Q: Which surface of the target does this nanobody cover? The target is the ubiquitin-like domain of putative small ubiquitin-related modifier 4 from Arabidopsis thaliana.

Target sequence: THVTLKVKGQDEEDFRVFWVRRNAKLLKMMELYTKMRGIEWNTFRFLFDGSRIREYHTPDELERKDGDEIDAMLCQQSG

Starting nanobody: QLQLVESGGGLVQAGGSMRLSCAASGTISNAPLGWHRQAPGKQRELVARIAGGSTIYDDSVKGRFTISRDNTKNTVYLQMNSLKVEDTAVYYCAAIIDYMDDSDVYVLYWGQGTQVTVSS

The predicted pose of the binder on its target:
């Protein structure tokens, strides 16, 4: 089934809500969030409770629960 | 960018009826549509959803609420009958969009909400 994940960027007031299949890689959610923000892929790091989560993990592997909140943080890039 | 606008809320006496409408300003074909509500001090919860002719209702509203859609008007409705004080909440229209058409990830869009107040 799917789990509800809430993602909020540090520059946003409200969470964006995703319904993600438990055995799907989080890459798809992260790409979609980044696209919705109009920003280049790989610009954000995603954190749950301060710990970075990776695009190749699934909600099941990370034992995600409905309503879990994820912080999206902008990464510094250098040229 | 999808916009959802709710209307039809207001004050109604317990036992009464009310019909909520939600107009979408973008393409919503094939998208599941639904209604959620948030009572004071509570989390937003699903009330009803309609997708492909199938409907789902929260147990607390079964038999009293009916969700329907008019695809020609890009509008979803919630008919609420036999209203109870505990139905008092802000009601939000929601759309669940599968942009990648793979059923792995959906984005939930919300409207501004419309207040429904049921007085005893």

A: It covers a strand running through target Val17 and Trp19 and the neighbouring helix bearing Lys28, Leu32 and Met36. The binder's CDR3 loop pairs with the strand and rests side chains against the helix. Numbering is sequential along each chain. All structures and binding effects here are computed, not measured.

Q: How would you characterise the binding outcome of the first trial, Val105Ala?

A: Predicted binding is greatly impaired. Binder Val105 nestles against target Val20, Lys28, Met29 and Leu32, whereas the alanine variant has no reliable placement. A lone methyl group probably fills too little of this space.

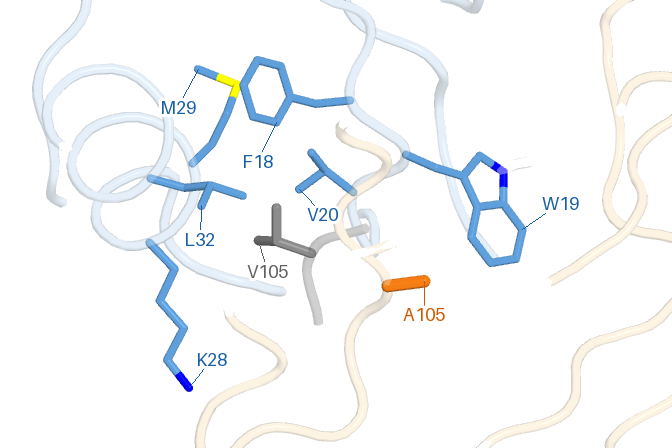
Val105Ala near target Val20, Lys28, Met29 and Leu32, with the old side chain gray, the new one orange and target residues blue. Only one of the repeated predictions is pictured each time, with dashes for its possible hydrogen bonds; only those that persist from model to model count as bonds in the text.

Q: Suppose someone swaps in Tyr99Arg. Is that an upgrade?

A: No, a large predicted downgrade. Binder Tyr99 lies against target Leu32, and with arginine the binding arrangement becomes uncertain. A positive charge may be ill suited to a hydrophobic patch flanked by lysines.

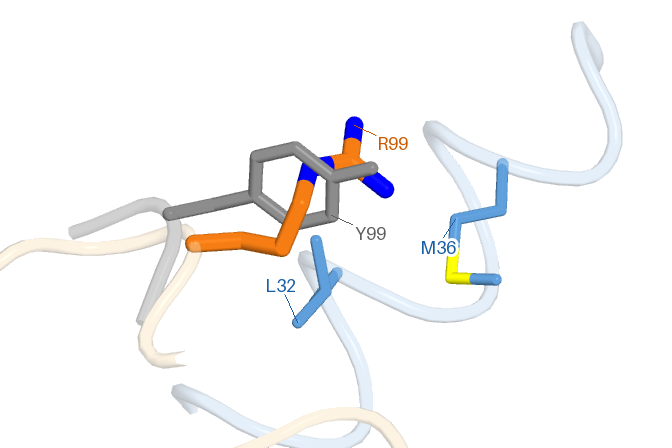
Tyr99Arg beside target Leu32 and Met36.

Q: Would Tyr106Asn hurt how this binder sticks?

A: Yes, it's predicted to hurt badly. Binder Tyr106 contacts target His2 and Trp19 and hydrogen-bonds to the Trp19 backbone through its own. The variant cannot be placed with confidence. Asparagine could still make that backbone bond, so the missing ring is the likelier cause.

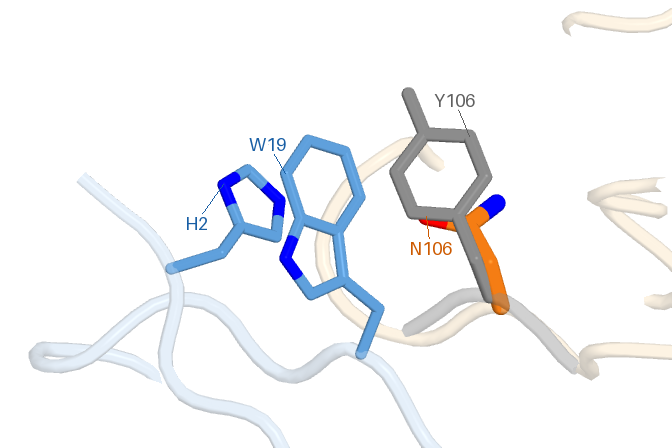
Tyr106Asn beside target His2 and Trp19.

Q: Which direction does affinity move with Leu108Ile?

A: Predicted affinity stays about where it is, so the start remains the running best. Both residues touch target Val17 and pair with its backbone. Isoleucine also reaches target Trp19, and binder Gln1 gains a hydrogen bond to target Arg16, but these additions bring no clear benefit.

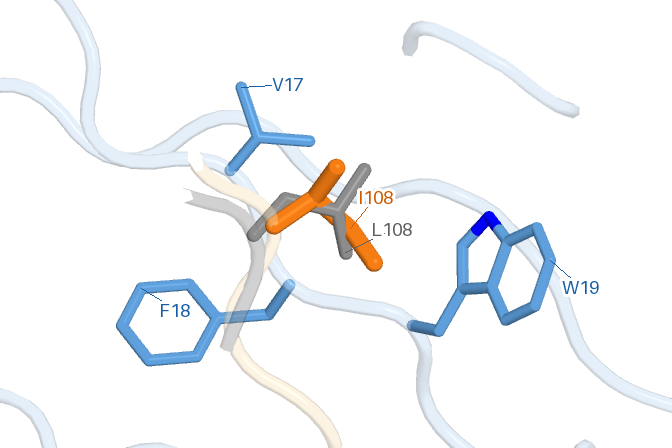
Leu108Ile beside target Val17, Phe18 and Trp19.

Q: What is the outcome of Met100Thr/Ser103Gly/Leu108Lys?

A: Impaired binding is predicted. In the running best, binder Met100 leans on target Lys28 and Leu32, binder Ser103 makes backbone hydrogen bonds with target His2 and Arg21, and binder Leu108 sits on target Val17. The variant's contacts are uncertain, and no single mutation can be blamed.

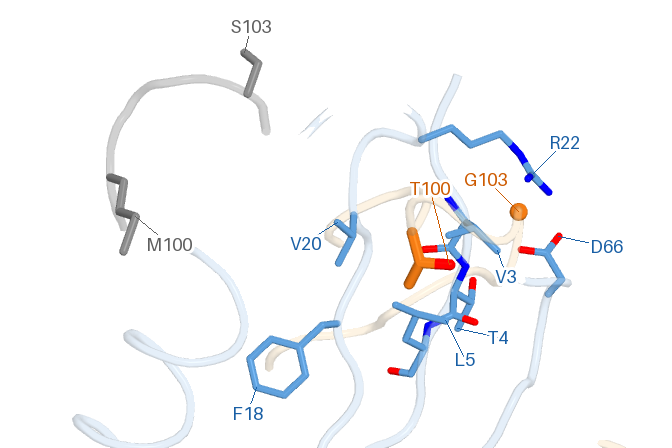
Met100Thr and Ser103Gly, laid onto the earlier design's pose, with target Phe18, Val20 and Arg22.

Q: Would Asp102Arg/Tyr106Phe/Val107Tyr be an upgrade?

A: No, a steep computed downgrade, with no dependable pose. Binder Asp102 forms a salt bridge with target Lys28, which arginine might repel. However, the trial also alters the ring beside target His2 and Trp19 and the valine against target Phe18 and Met36, so the cause stays open.

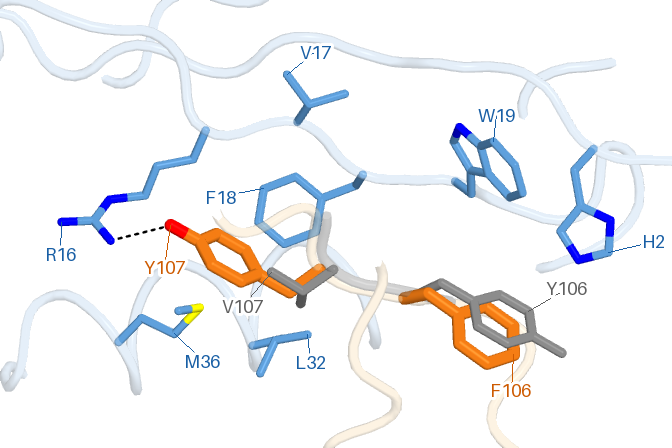
Tyr106Phe and Val107Tyr near target His2, Phe18, Trp19 and Met36.

Q: Does Tyr106Leu/Val107Ser/Leu108Trp hurt binding?

A: Yes, it's expected to hurt severely. The original residues follow the target strand across Val17, Phe18 and Trp19, and their replacements yield no convincing complex. Reshaping this whole stretch may disturb both packing and backbone pairing.

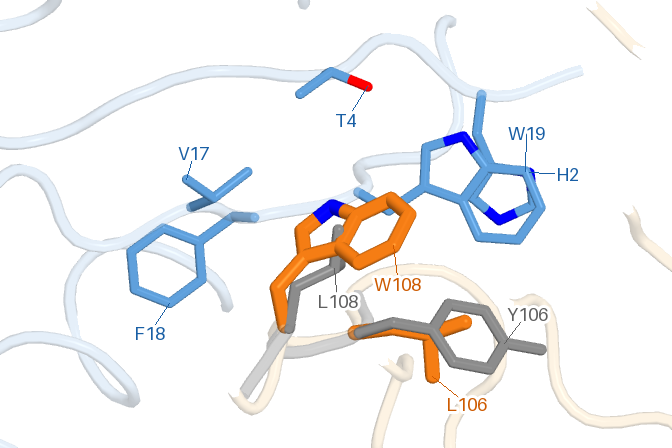
Tyr106Leu and Leu108Trp near target His2, Val17 and Trp19.

Q: Which way does affinity go with Asp104Leu?

A: Sharply downward, in the prediction. Binder Asp104 forms salt bridges with target Arg21 and Lys28, pairs with the Arg21 backbone and touches target Ala24. The leucine variant finds no clear position, plausibly because a neutral side chain cannot partner those positive charges.

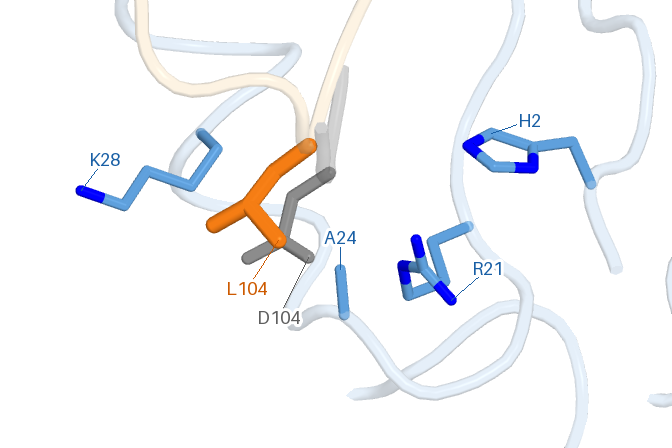
Asp104Leu among target Arg21, Ala24 and Lys28.

Q: How does binding fare with Val105Tyr?

A: Modelled binding is greatly impaired, and the pose is unresolved. Tyrosine is probably too bulky for valine's niche between target Val20 and the helix. Together with the alanine result, this suggests a narrow size preference.

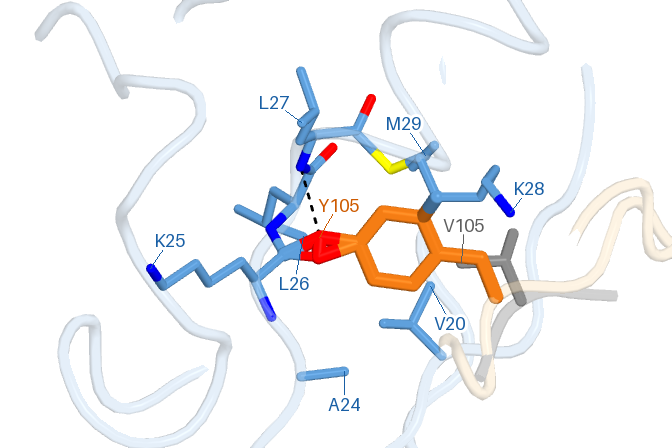
Val105Tyr near target Val20, Lys28 and Met29.

Q: Suppose Met100Asp goes in. Is that an upgrade?

A: Yes, a predicted upgrade, and it becomes the running best. Methionine rests on target Lys28 and Leu32, while aspartate only grazes Lys28. Binder Tyr99 now reaches target Lys28, and binder Leu108 reaches target Trp19. The benefit may come from negative charge near the lysine or from the loop settling differently.

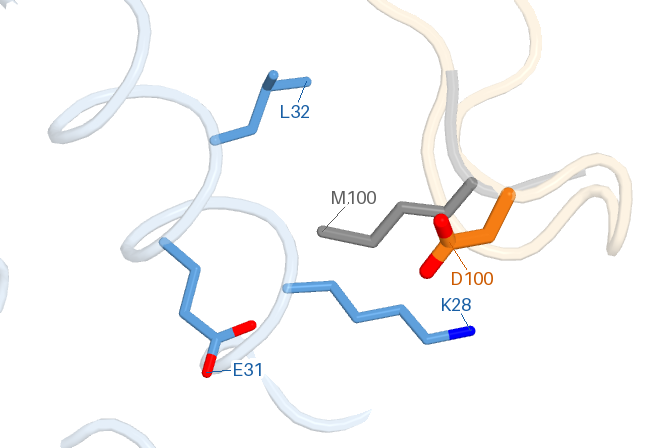
Met100Asp near target Lys28, Glu31 and Leu32.

Q: On that background, would Asp104Gln/Val105Ile/Tyr109Val hurt?

A: Yes, it's predicted to hurt a great deal, leaving no trustworthy pose. The binder loses the charge facing target Arg21 and Lys28, adds bulk beside target Val20 and gives up a ring against target Met36. Any of these could contribute.

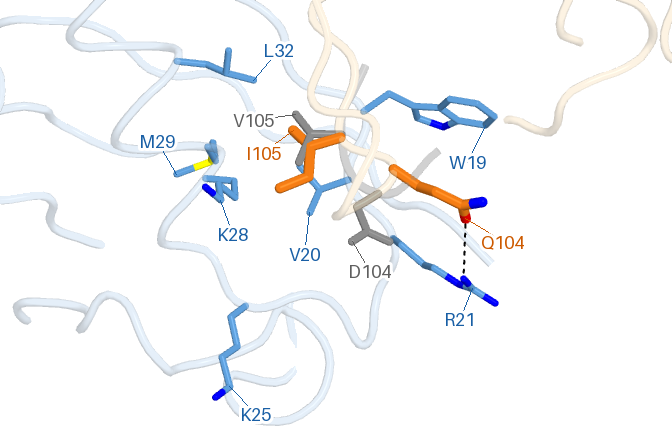
Asp104Gln and Val105Ile near target Val20, Arg21 and Lys28.

Q: Where does affinity move with Ile96Ser/Tyr99Phe/Asp104Gln?

A: Far downward, as computed. In the running best, binder Ile96 touches target Trp19, and binder Tyr99 hydrogen-bonds to target Lys35. Serine is smaller, phenylalanine lacks the hydroxyl, and glutamine cannot form the salt bridges of binder Asp104. The new contacts are uncertain, and the effects cannot be separated.

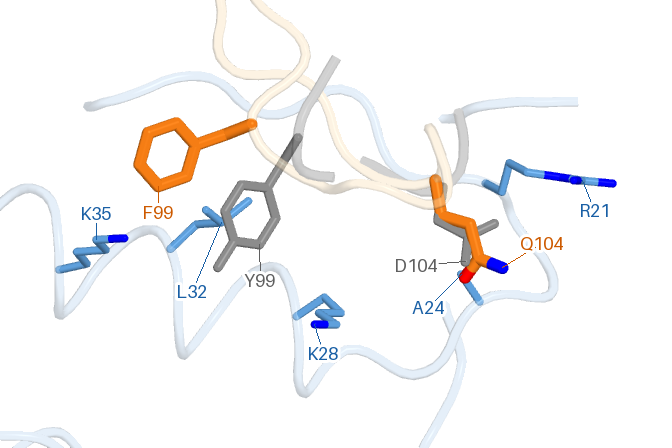
Tyr99Phe and Asp104Gln near target Arg21, Lys28, Leu32 and Lys35.

Q: How would you characterise Leu108Val?

A: Predicted binding is greatly impaired. Binder Leu108 spans target Val17 and Trp19, while the valine variant has no settled placement. Branching next to the backbone may fit poorly in this version of the loop, though the earlier tolerance of isoleucine means branching alone cannot explain it.

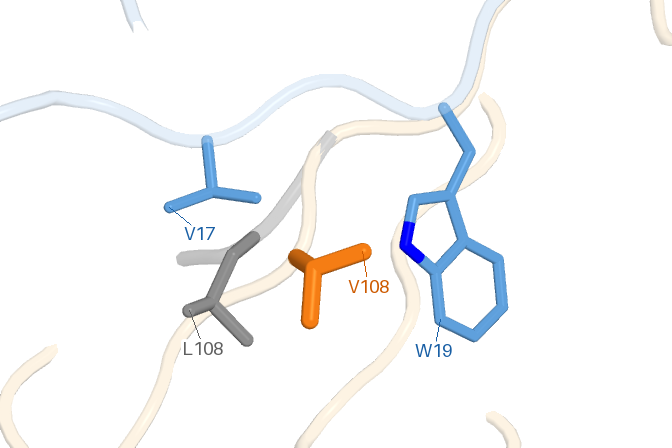
Leu108Val beside target Val17 and Trp19.

Q: Is swapping in Asp104Trp an upgrade?

A: No, a large predicted downgrade, without a credible bound arrangement. A bulky neutral ring replaces the acid bridging target Arg21 and Lys28. As with leucine, the lost charge is a likely reason.

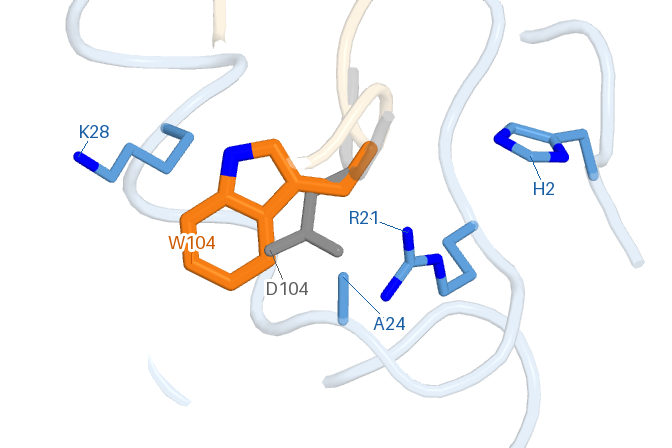
Asp104Trp among target Arg21, Ala24 and Lys28.

Q: Would Leu108Ala weaken the binder's hold?

A: Yes, it's predicted to. Alanine keeps the backbone bond to target Val17 and still touches target Trp19, but loses the packing against Val17, which may account for the drop. The contacts don't explain why it costs less than valine.

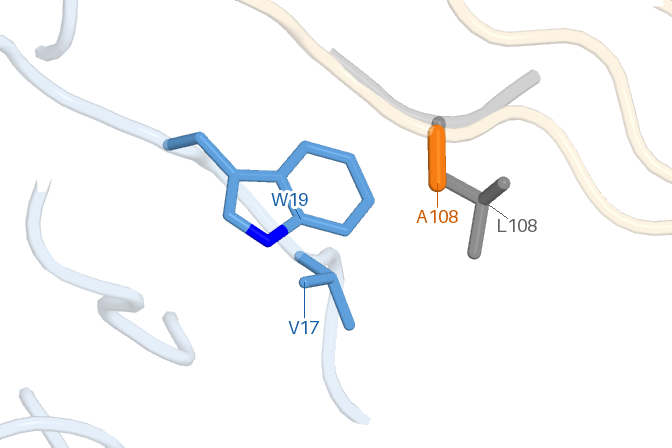
Leu108Ala beside target Val17 and Trp19.

Q: Which direction does Tyr99Gln take affinity?

A: Downward, by prediction. Glutamine stays against target Leu32 but loses tyrosine's contact with target Lys28 and hydrogen bond to target Lys35. Binder Asp100 gains a salt bridge with that Lys28, apparently too little to compensate.

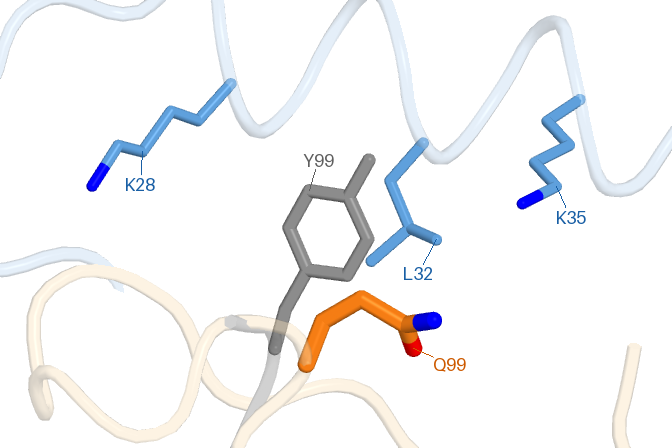
Tyr99Gln beside target Lys28, Leu32 and Lys35.

Q: What happens to binding with Tyr99Phe/Asp104Tyr/Tyr106Ala?

A: It is predicted to be severely impaired, with no reliable pose. The binder loses a hydroxyl near target Lys35, the acid facing target Arg21 and Lys28, and the ring on target Trp19. This agrees with single mutations at these positions, without showing which loss matters most.

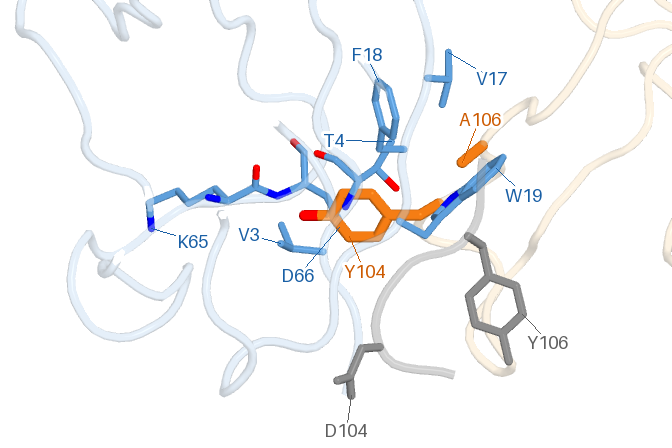
Asp104Tyr and Tyr106Ala, laid onto the earlier design's pose, with target Val17, Phe18 and Trp19.

Q: Suppose someone swaps in Ile96Gly/Val107Tyr/Leu108Val. Is that an upgrade?

A: Yes, a predicted upgrade, and the new running best. Binder Gly96 only brushes target Trp19, where isoleucine packs closely. Binder Tyr107 keeps target Phe18 and Met36 while trading Leu32 for Arg16. Binder Val108 retains the backbone bond and the contacts with target Val17 and Trp19, adding Phe18.

Elsewhere, binder Pro32 meets target Trp19, binder Gln43 hydrogen-bonds to target Glu69, and binder Arg49 bonds to the target His2 backbone, while binder Tyr99 leaves target Lys28. Glycine may make room for the nanobody's body to approach, but no mutation can take sole credit. Leu108Val fares badly alone, so its effect appears to depend on its neighbours.

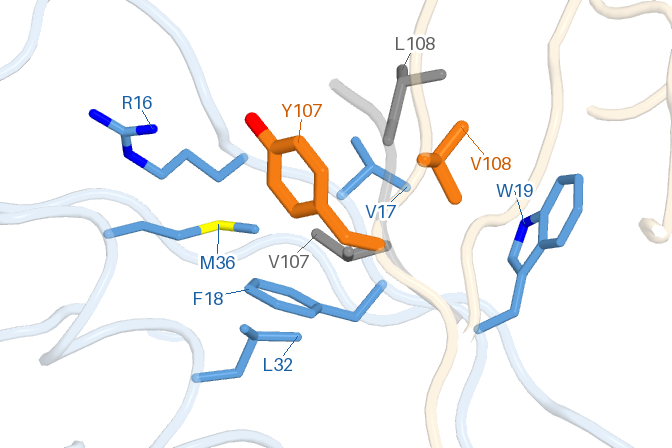
Val107Tyr and Leu108Val near target Arg16, Val17, Phe18, Trp19 and Met36.

Q: Which design is best overall?

A: The one carrying Ile96Gly/Met100Asp/Val107Tyr/Leu108Val. It is predicted to bind far better than the start, with moderate confidence in its modelled interface.

Final sequence: QLQLVESGGGLVQAGGSMRLSCAASGTISNAPLGWHRQAPGKQRELVARIAGGSTIYDDSVKGRFTISRDNTKNTVYLQMNSLKVEDTAVYYCAAGIDYDDDSDVYYVYWGQGTQVTVSS

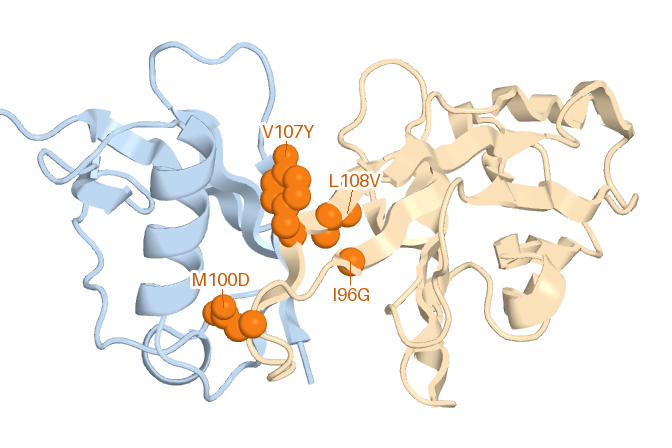
The whole final complex, with the target pale blue, the binder pale orange and side chains that differ from the start as orange spheres.

Q: What does this target want from a binder?

A: The predictions favor a CDR3 whose backbone pairs with target Val17, Trp19 and Arg21. On the binder, they favor Asp104 between target Arg21 and Lys28, further acids at 100 and 102, a compact Val105, and tyrosines at 99 against the helix and 106 against target Trp19. Binder positions 107 and 108 suit hydrophobic or aromatic side chains, with tyrosine and valine favored in combination with Gly96.

They argue against removing the charge at binder position 104, markedly resizing 105, dropping the rings at 99 or 106, or shortening 108 on its own.